A proline closes the chain of the FAS1 domain-containing protein from Fistulifera solaris, and it lies in the site considered here, along with nonpolar side chains and several acidic ones. The binder facing this target was a three-helix minibinder of 63 residues.

Target: MFFRFSKLLLAAALVESVRAQCSSIAEIACSTDDFSTLCTAVTEAGLAEALSEGSWTVFAPSNEAFANLGDTLDAVLADKDLLTDVLLFHAVAGEVLSTDLKCTERVEMANGKDSRTVCRGGTIYQKGAGNPRSDMPAIVSVDIEACNGVIHIVDEVMLP

Starting binder: QISKKQYRLFKWIFRIMYRKMKKDLKENGNDEELKEKYLKRMYNIYKNNGKEDLFYEFLYEFA

A model of the two together, with the target as the first chain:
């Protein structure tokens, strides 16, 4: 009887330890060198806590993706409401794996606007109304697992 | 000296902010103080980026 209860306590402790070892979407964004601009943006918008909880899929722009905005990056960062709208346009409530993205279909983003999955030449793009077909965000890495969801990496900022 | 991409991106910023302003004005009885607050925010973004002329160009186009 005694050692059976001890084994259950050890199993519960191991399960809790495994959960504590994974990183949230916000933690991955802020601990990965190539997401330092995303980390700054998420922190400035006050979204770090929201992206540490719940269940999300994030299309994370790399630092290069943000740099491709040029001077407009500073313009977006200067207005909290605009920044929040853009950042929420990179998030989907719930889990969206790469296999769930269907060519030509729309995805409702956390800001309430749709992005569209575009498939061209073996590349998958996730574009907004502000992204012309000549300059669409390519999904360059998929299905990165976080404690609270999934990250896909995009090479351009998605624009509502 | 603005590139085609930068012009397109600054026009996109104006469109997003102007549409947000129009939606909020409709929801708040077309409050003139709220309108002036939005237009001042938008203007300052363009002014601080050396794009003041684009603000007036887009305001004329979208108004």

All structures and outcomes here were computed, and none was checked by experiment.

At the start, the binder's first helix laid Leu9, Phe10, Trp12, Ile13 and Ile16 against the target, with Trp12 and Ile16 meeting that terminal proline, Pro160. Lysines and arginines on the binder paired with the target's acids.

## Step 1: Ile45 to Gly

With the starting design as the baseline, Ile45 to Gly sharply lowered predicted affinity. Ile45, in helix 2, had rested against the target's Ala75 and Asp79, and the variant could not be placed reliably. Glycine removes the side chain and loosens helices, and either effect could have been responsible.

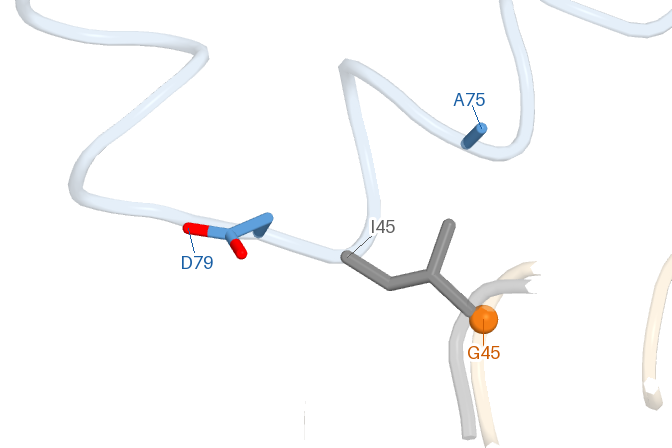
Ile45 to Gly, with the old side chain in gray, the new residue in orange and the target's Ala75 and Asp79 in blue. Throughout, dashed lines are the polar contacts of just the one model drawn; the description keeps to bonds found in a majority of the models.

## Step 2: Arg8 to Tyr, Leu9 to Met

Arg8 to Tyr with Leu9 to Met likely made a far poorer binder than the running best. Arg8 had leaned on the target's Pro132 and formed a salt bridge with Asp135, while Leu9 met Leu69 and Thr72. No dependable bound structure emerged. Tyrosine cannot replace the charge, but the blame could lie with either mutation.

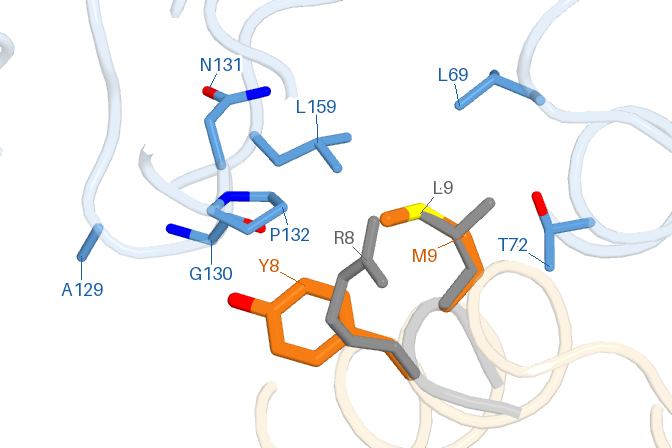
Arg8 to Tyr and Leu9 to Met, near the target's Leu69, Thr72, Pro132 and Leu159.

## Step 3: Met17 to Lys

Met17 to Lys was predicted to come out far behind the running best. This helix 1 methionine had only grazed the target's Asp79 and Leu82, yet the variant's placement became uncertain. A charge may be unwelcome beside that leucine, even with an acid nearby.

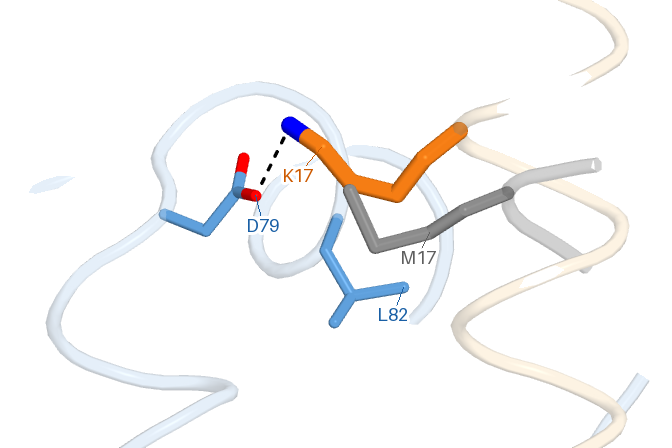
Met17 to Lys, beside the target's Asp79 and Leu82.

## Step 4: Asn48 to Lys

With Asn48 to Lys, the design was predicted to outperform the running best, and the mutation was carried forward. Neither residue at this helix 2 position kept a lasting contact with the target, so contacts do not explain the gain. Extra positive charge may simply have suited an acidic site.

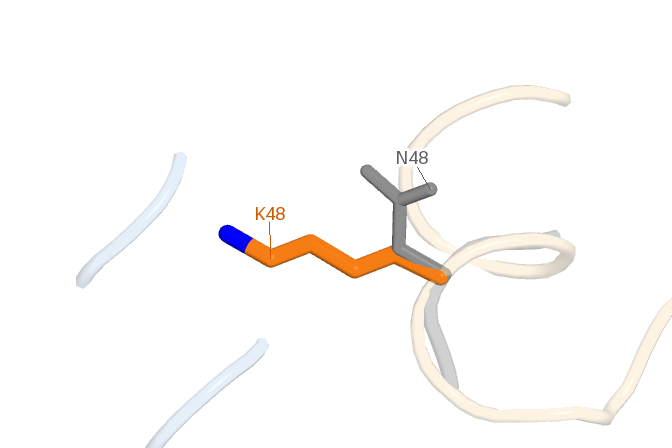
Asn48 to Lys, with no target residue near enough to draw.

## Step 5: Leu9 to Ser

After Leu9 to Ser, the binder was expected to bind much more loosely, and it had no well-defined position on the target. Small, polar serine probably could not fill the space that leucine had occupied against the target's Leu69 and Thr72.

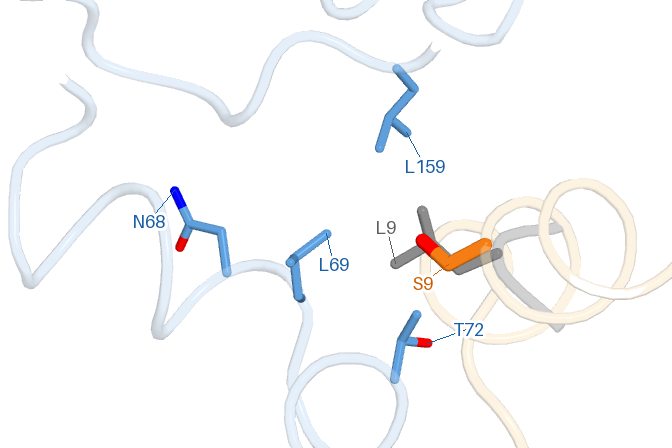
Leu9 to Ser, among the target's Asn68, Leu69, Thr72 and Leu159.

## Step 6: Gln6 to Tyr

Gln6 to Tyr badly undermined the modelled interaction. Gln6, early in helix 1, had hydrogen-bonded to the target's backbone at Leu69 and Asp71. The variant gave no trustworthy complex, perhaps because a rigid ring could not reach the backbone as the slim, flexible glutamine had.

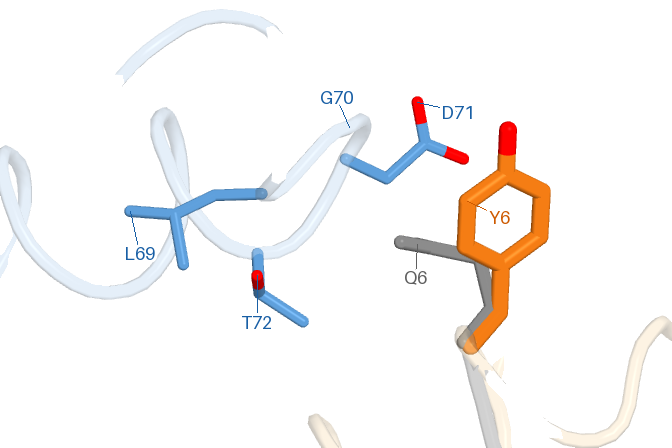
Gln6 to Tyr, laid onto the earlier design's pose beside target residues Leu69 through Thr72.

## Step 7: Ile45 to Thr

Against the running best, Ile45 to Thr greatly lowered predicted affinity and left the binding geometry unresolved. Threonine branches like isoleucine but is smaller and more polar. Taken with the glycine result, this suggested that a substantial nonpolar side chain suits the spot by the target's Ala75.

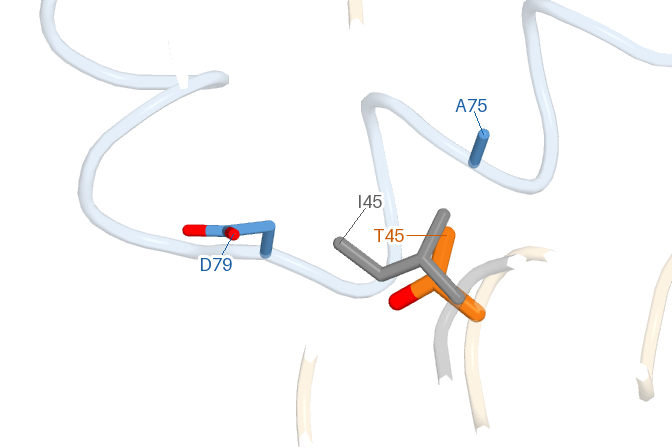
Ile45 to Thr, facing the target's Ala75 and Asp79.

## Step 8: Trp12 to Tyr

Trp12 to Tyr gave a far poorer predicted binder. Tryptophan had covered the target's Val86, Leu159 and Pro160 while hydrogen-bonding to the proline's backbone. With tyrosine, no convincing arrangement appeared. Its smaller ring and differently placed donor probably could not do both jobs.

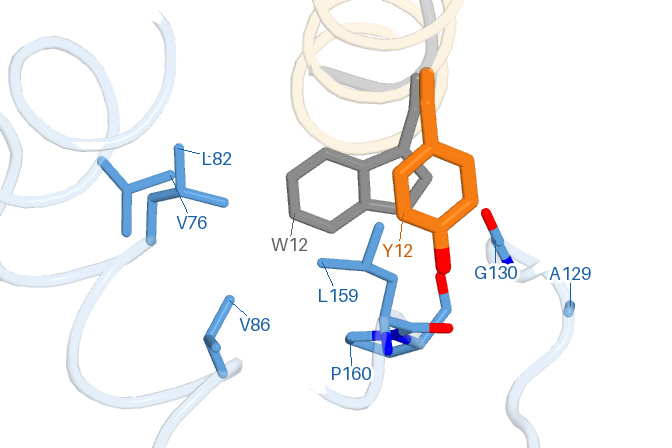
Trp12 to Tyr, overlaid on the earlier pose near the target's Val86, Leu159 and Pro160.

## Step 9: Met17 to Gln

Met17 to Gln was expected to fall far behind the running best. Met17 now sat against the target's Leu82, and the variant could not be positioned with confidence. Since neutral glutamine fared as lysine had, the likely common cause was lost nonpolar character.

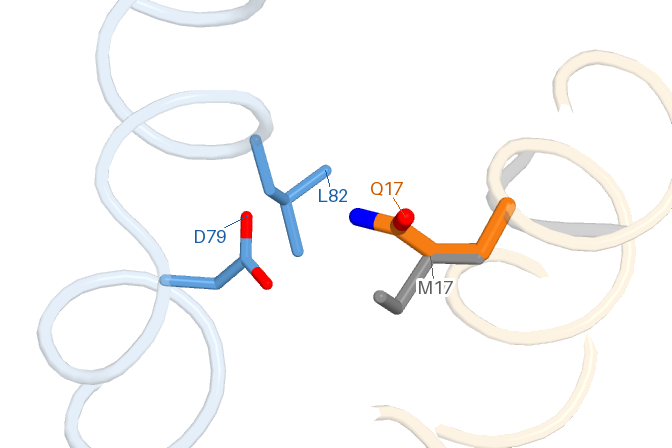
Met17 to Gln, overlaid on the earlier pose by the target's Asp79 and Leu82.

## Step 10: Leu9 to Phe, Arg41 to Leu

Leu9 to Phe with Arg41 to Leu left the running best as much the better predicted binder. Leucine could not keep the salt bridges that Arg41, in helix 2, had made with the target's Asp79 and Asp81, and phenylalanine added bulk by its Leu69 and Thr72. The complex was too uncertain to read, and the two effects could not be separated.

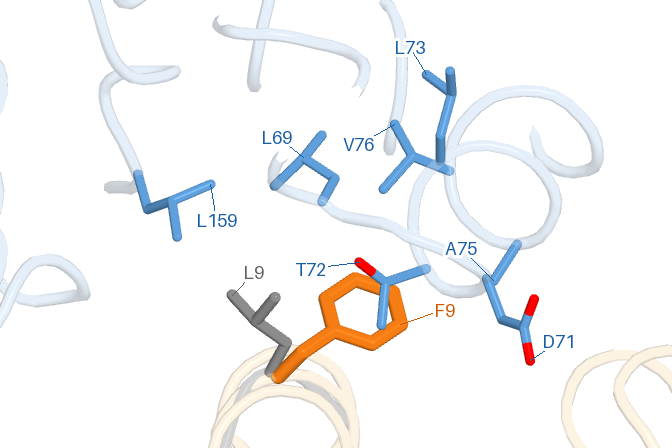
Leu9 to Phe, laid onto the earlier pose near the target's Leu69, Thr72 and Leu159.

## Step 11: Gln6 to Phe, Ile13 to Val

After Gln6 to Phe and Ile13 to Val, predicted binding was far looser. Phe6 lay against the target's Leu69 and Gly70 without glutamine's hydrogen bonds. Val13 merely brushed the target's Thr72, Ala75 and Leu82, where isoleucine had packed against Thr72 and Leu82. Either loss may have outweighed a new contact between the binder's Trp12 and that same leucine.

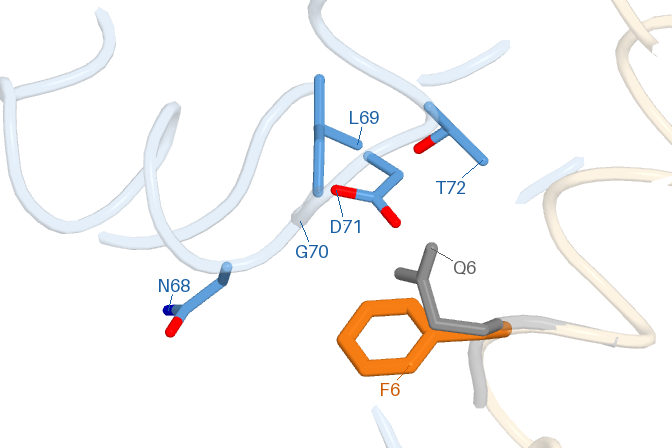
Gln6 to Phe, alongside target residues Asn68 through Thr72.

## Step 12: Ile13 to Phe

Ile13 to Phe reinforced the modelled interaction and joined Lys48 in the running best. The ring kept the target's Leu82 and exchanged Thr72 for Ala75 and Val76. The binder's Trp12 gained the target's Thr72 and Val76, and Met17 reached its Asp79.

Fuller packing apparently outweighed the costs: the binder's Lys5 lost its hydrogen bond to the target's Asn68, Arg41 its salt bridge to Asp81, and Ile45 its contact with Asp79.

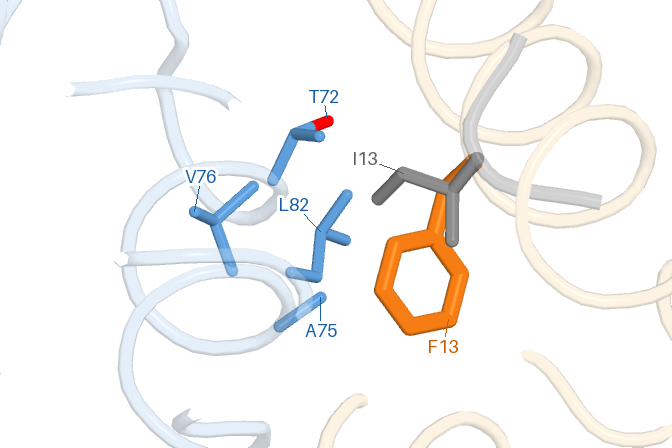
Ile13 to Phe, among the target's Thr72, Ala75, Val76 and Leu82.

## Step 13: Leu9 to Phe, Ile16 to Ser

Relative to the new running best, Leu9 to Phe with Ile16 to Ser cut predicted affinity steeply, leaving no reliable complex. Ile16 had spanned the target's Leu82 and Pro160, a nonpolar surface ill suited to serine. Crowding at binder position 9 was also a possible cause.

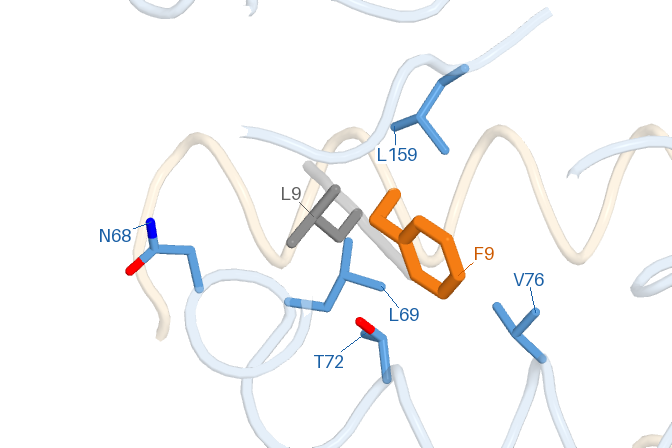
Leu9 to Phe, near the target's Leu69, Thr72, Val76 and Leu159.

## Step 14: Asn49 to Lys

Asn49 to Lys was likely on par with the running best and was not kept. In helix 2, asparagine had skimmed the target's Asp71, Asp74 and Ala75, whereas lysine rested on Asp71 and formed a salt bridge with Asp74. Losses elsewhere may have cancelled this, including the bridge from the binder's Arg8 to the target's Asp135 and some packing by Trp12 and Phe13.

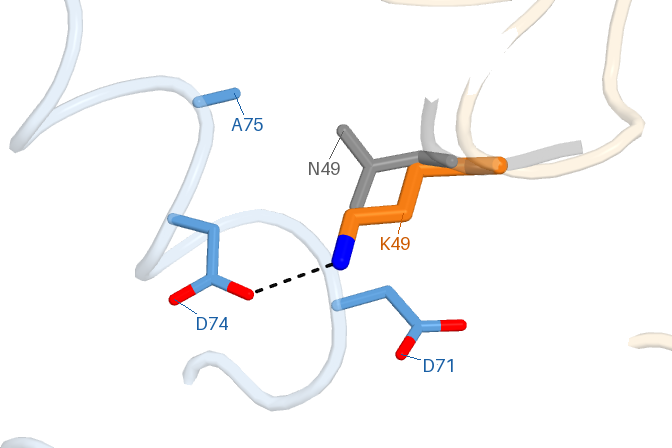
Asn49 to Lys, opposite the target's Asp71, Asp74 and Ala75.

## Step 15: Arg8 to His, Leu9 to Phe

Arg8 to His with Leu9 to Phe was predicted to trail the running best by a wide margin. His8 kept the target's Pro132 but lost the salt bridge to Asp135. Phe9 added the target's Leu159 to leucine's contacts, yet the binder's Trp12, Phe13 and Ile16 lost hold of the target's Thr72, Val76 and Pro160, respectively. The ring may have disturbed how the helix sat.

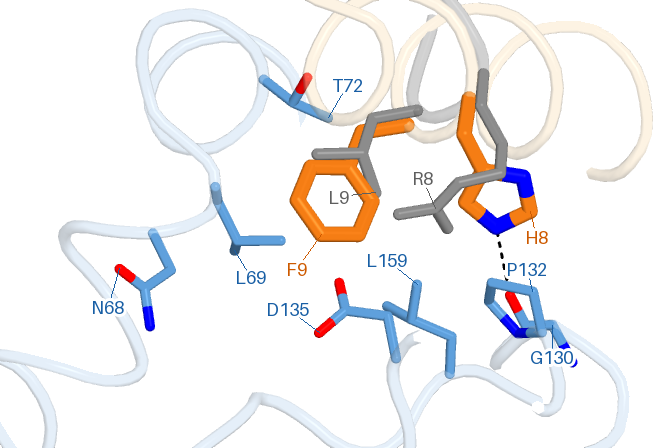
Arg8 to His and Leu9 to Phe, with the target's Leu69, Thr72, Pro132, Asp135 and Leu159.

## Step 16: Phe10 to Trp, Ala63 to Gln

With Phe10 to Trp and Ala63 to Gln, the design was predicted to beat the running best, and both were kept. Trp10 retained the target's Asp71 and Thr72 and extended to Ala75, although the binder's Trp12, Phe13 and Ile45 shed some packing. Position 63, at the binder's tail, made no persistent contact before or after. The broader ring is a plausible explanation, but neither mutation was tried alone.

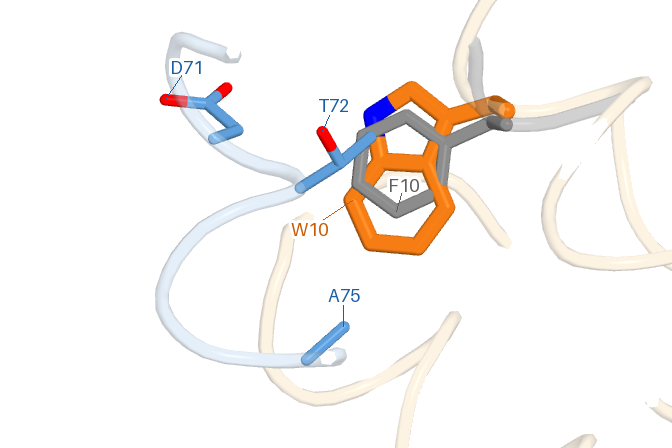
Phe10 to Trp, against the target's Asp71, Thr72 and Ala75.

## Step 17: Arg8 to His, Leu9 to Ile

After Arg8 to His and Leu9 to Ile, the binder was expected to bind about as before, and the pair was not kept. His8 again touched the target's Pro132 without bridging to Asp135, while Ile9 preserved the contacts with Leu69 and Thr72. This pointed to phenylalanine as the trouble in step 15, though the running best had changed in between.

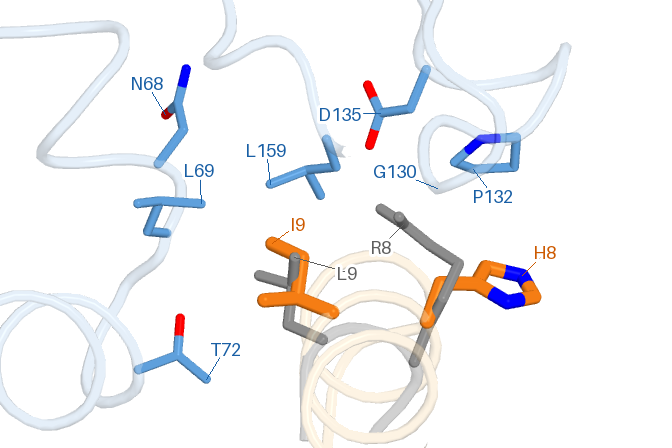
Arg8 to His and Leu9 to Ile, with the target's Leu69, Thr72, Pro132 and Asp135.

## What the predictions favor

The best design came from step 16. It carried Phe10 to Trp, Ile13 to Phe, Asn48 to Lys and Ala63 to Gln, and was predicted to bind far better than the start, with a confidently modelled interface.

Final binder: QISKKQYRLWKWFFRIMYRKMKKDLKENGNDEELKEKYLKRMYNIYKKNGKEDLFYEFLYEFQ

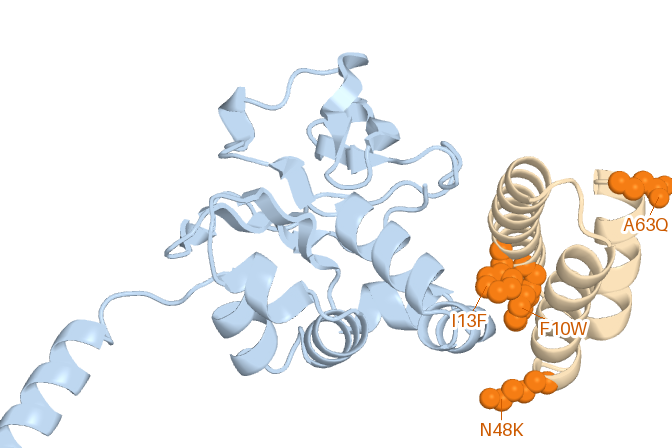
The final complex, with the target in pale blue, the binder in pale orange and side chains changed from the start as orange spheres.

The predictions favor a large nonpolar face on binder helix 1. That means tryptophan at 12 for the target's terminal proline, phenylalanine at 13 for its Ala75 and Leu82, and an aromatic ring at 10. Binder position 9 appears to suit leucine or isoleucine, while Ile16, Met17 and helix 2's Ile45 extend the nonpolar surface.

Around that face, they favor glutamine at 6 to hold the target's backbone, and positive residues facing its acids, as at binder positions 5, 8, 20, 41 and 51. Individual salt bridges seemed less decisive, since Arg8's could be lost in designs that held level. The predictions argue against small or polar replacements at 9, 17 and 45, tyrosine at 12, and aromatic rings at 6 and probably at 9.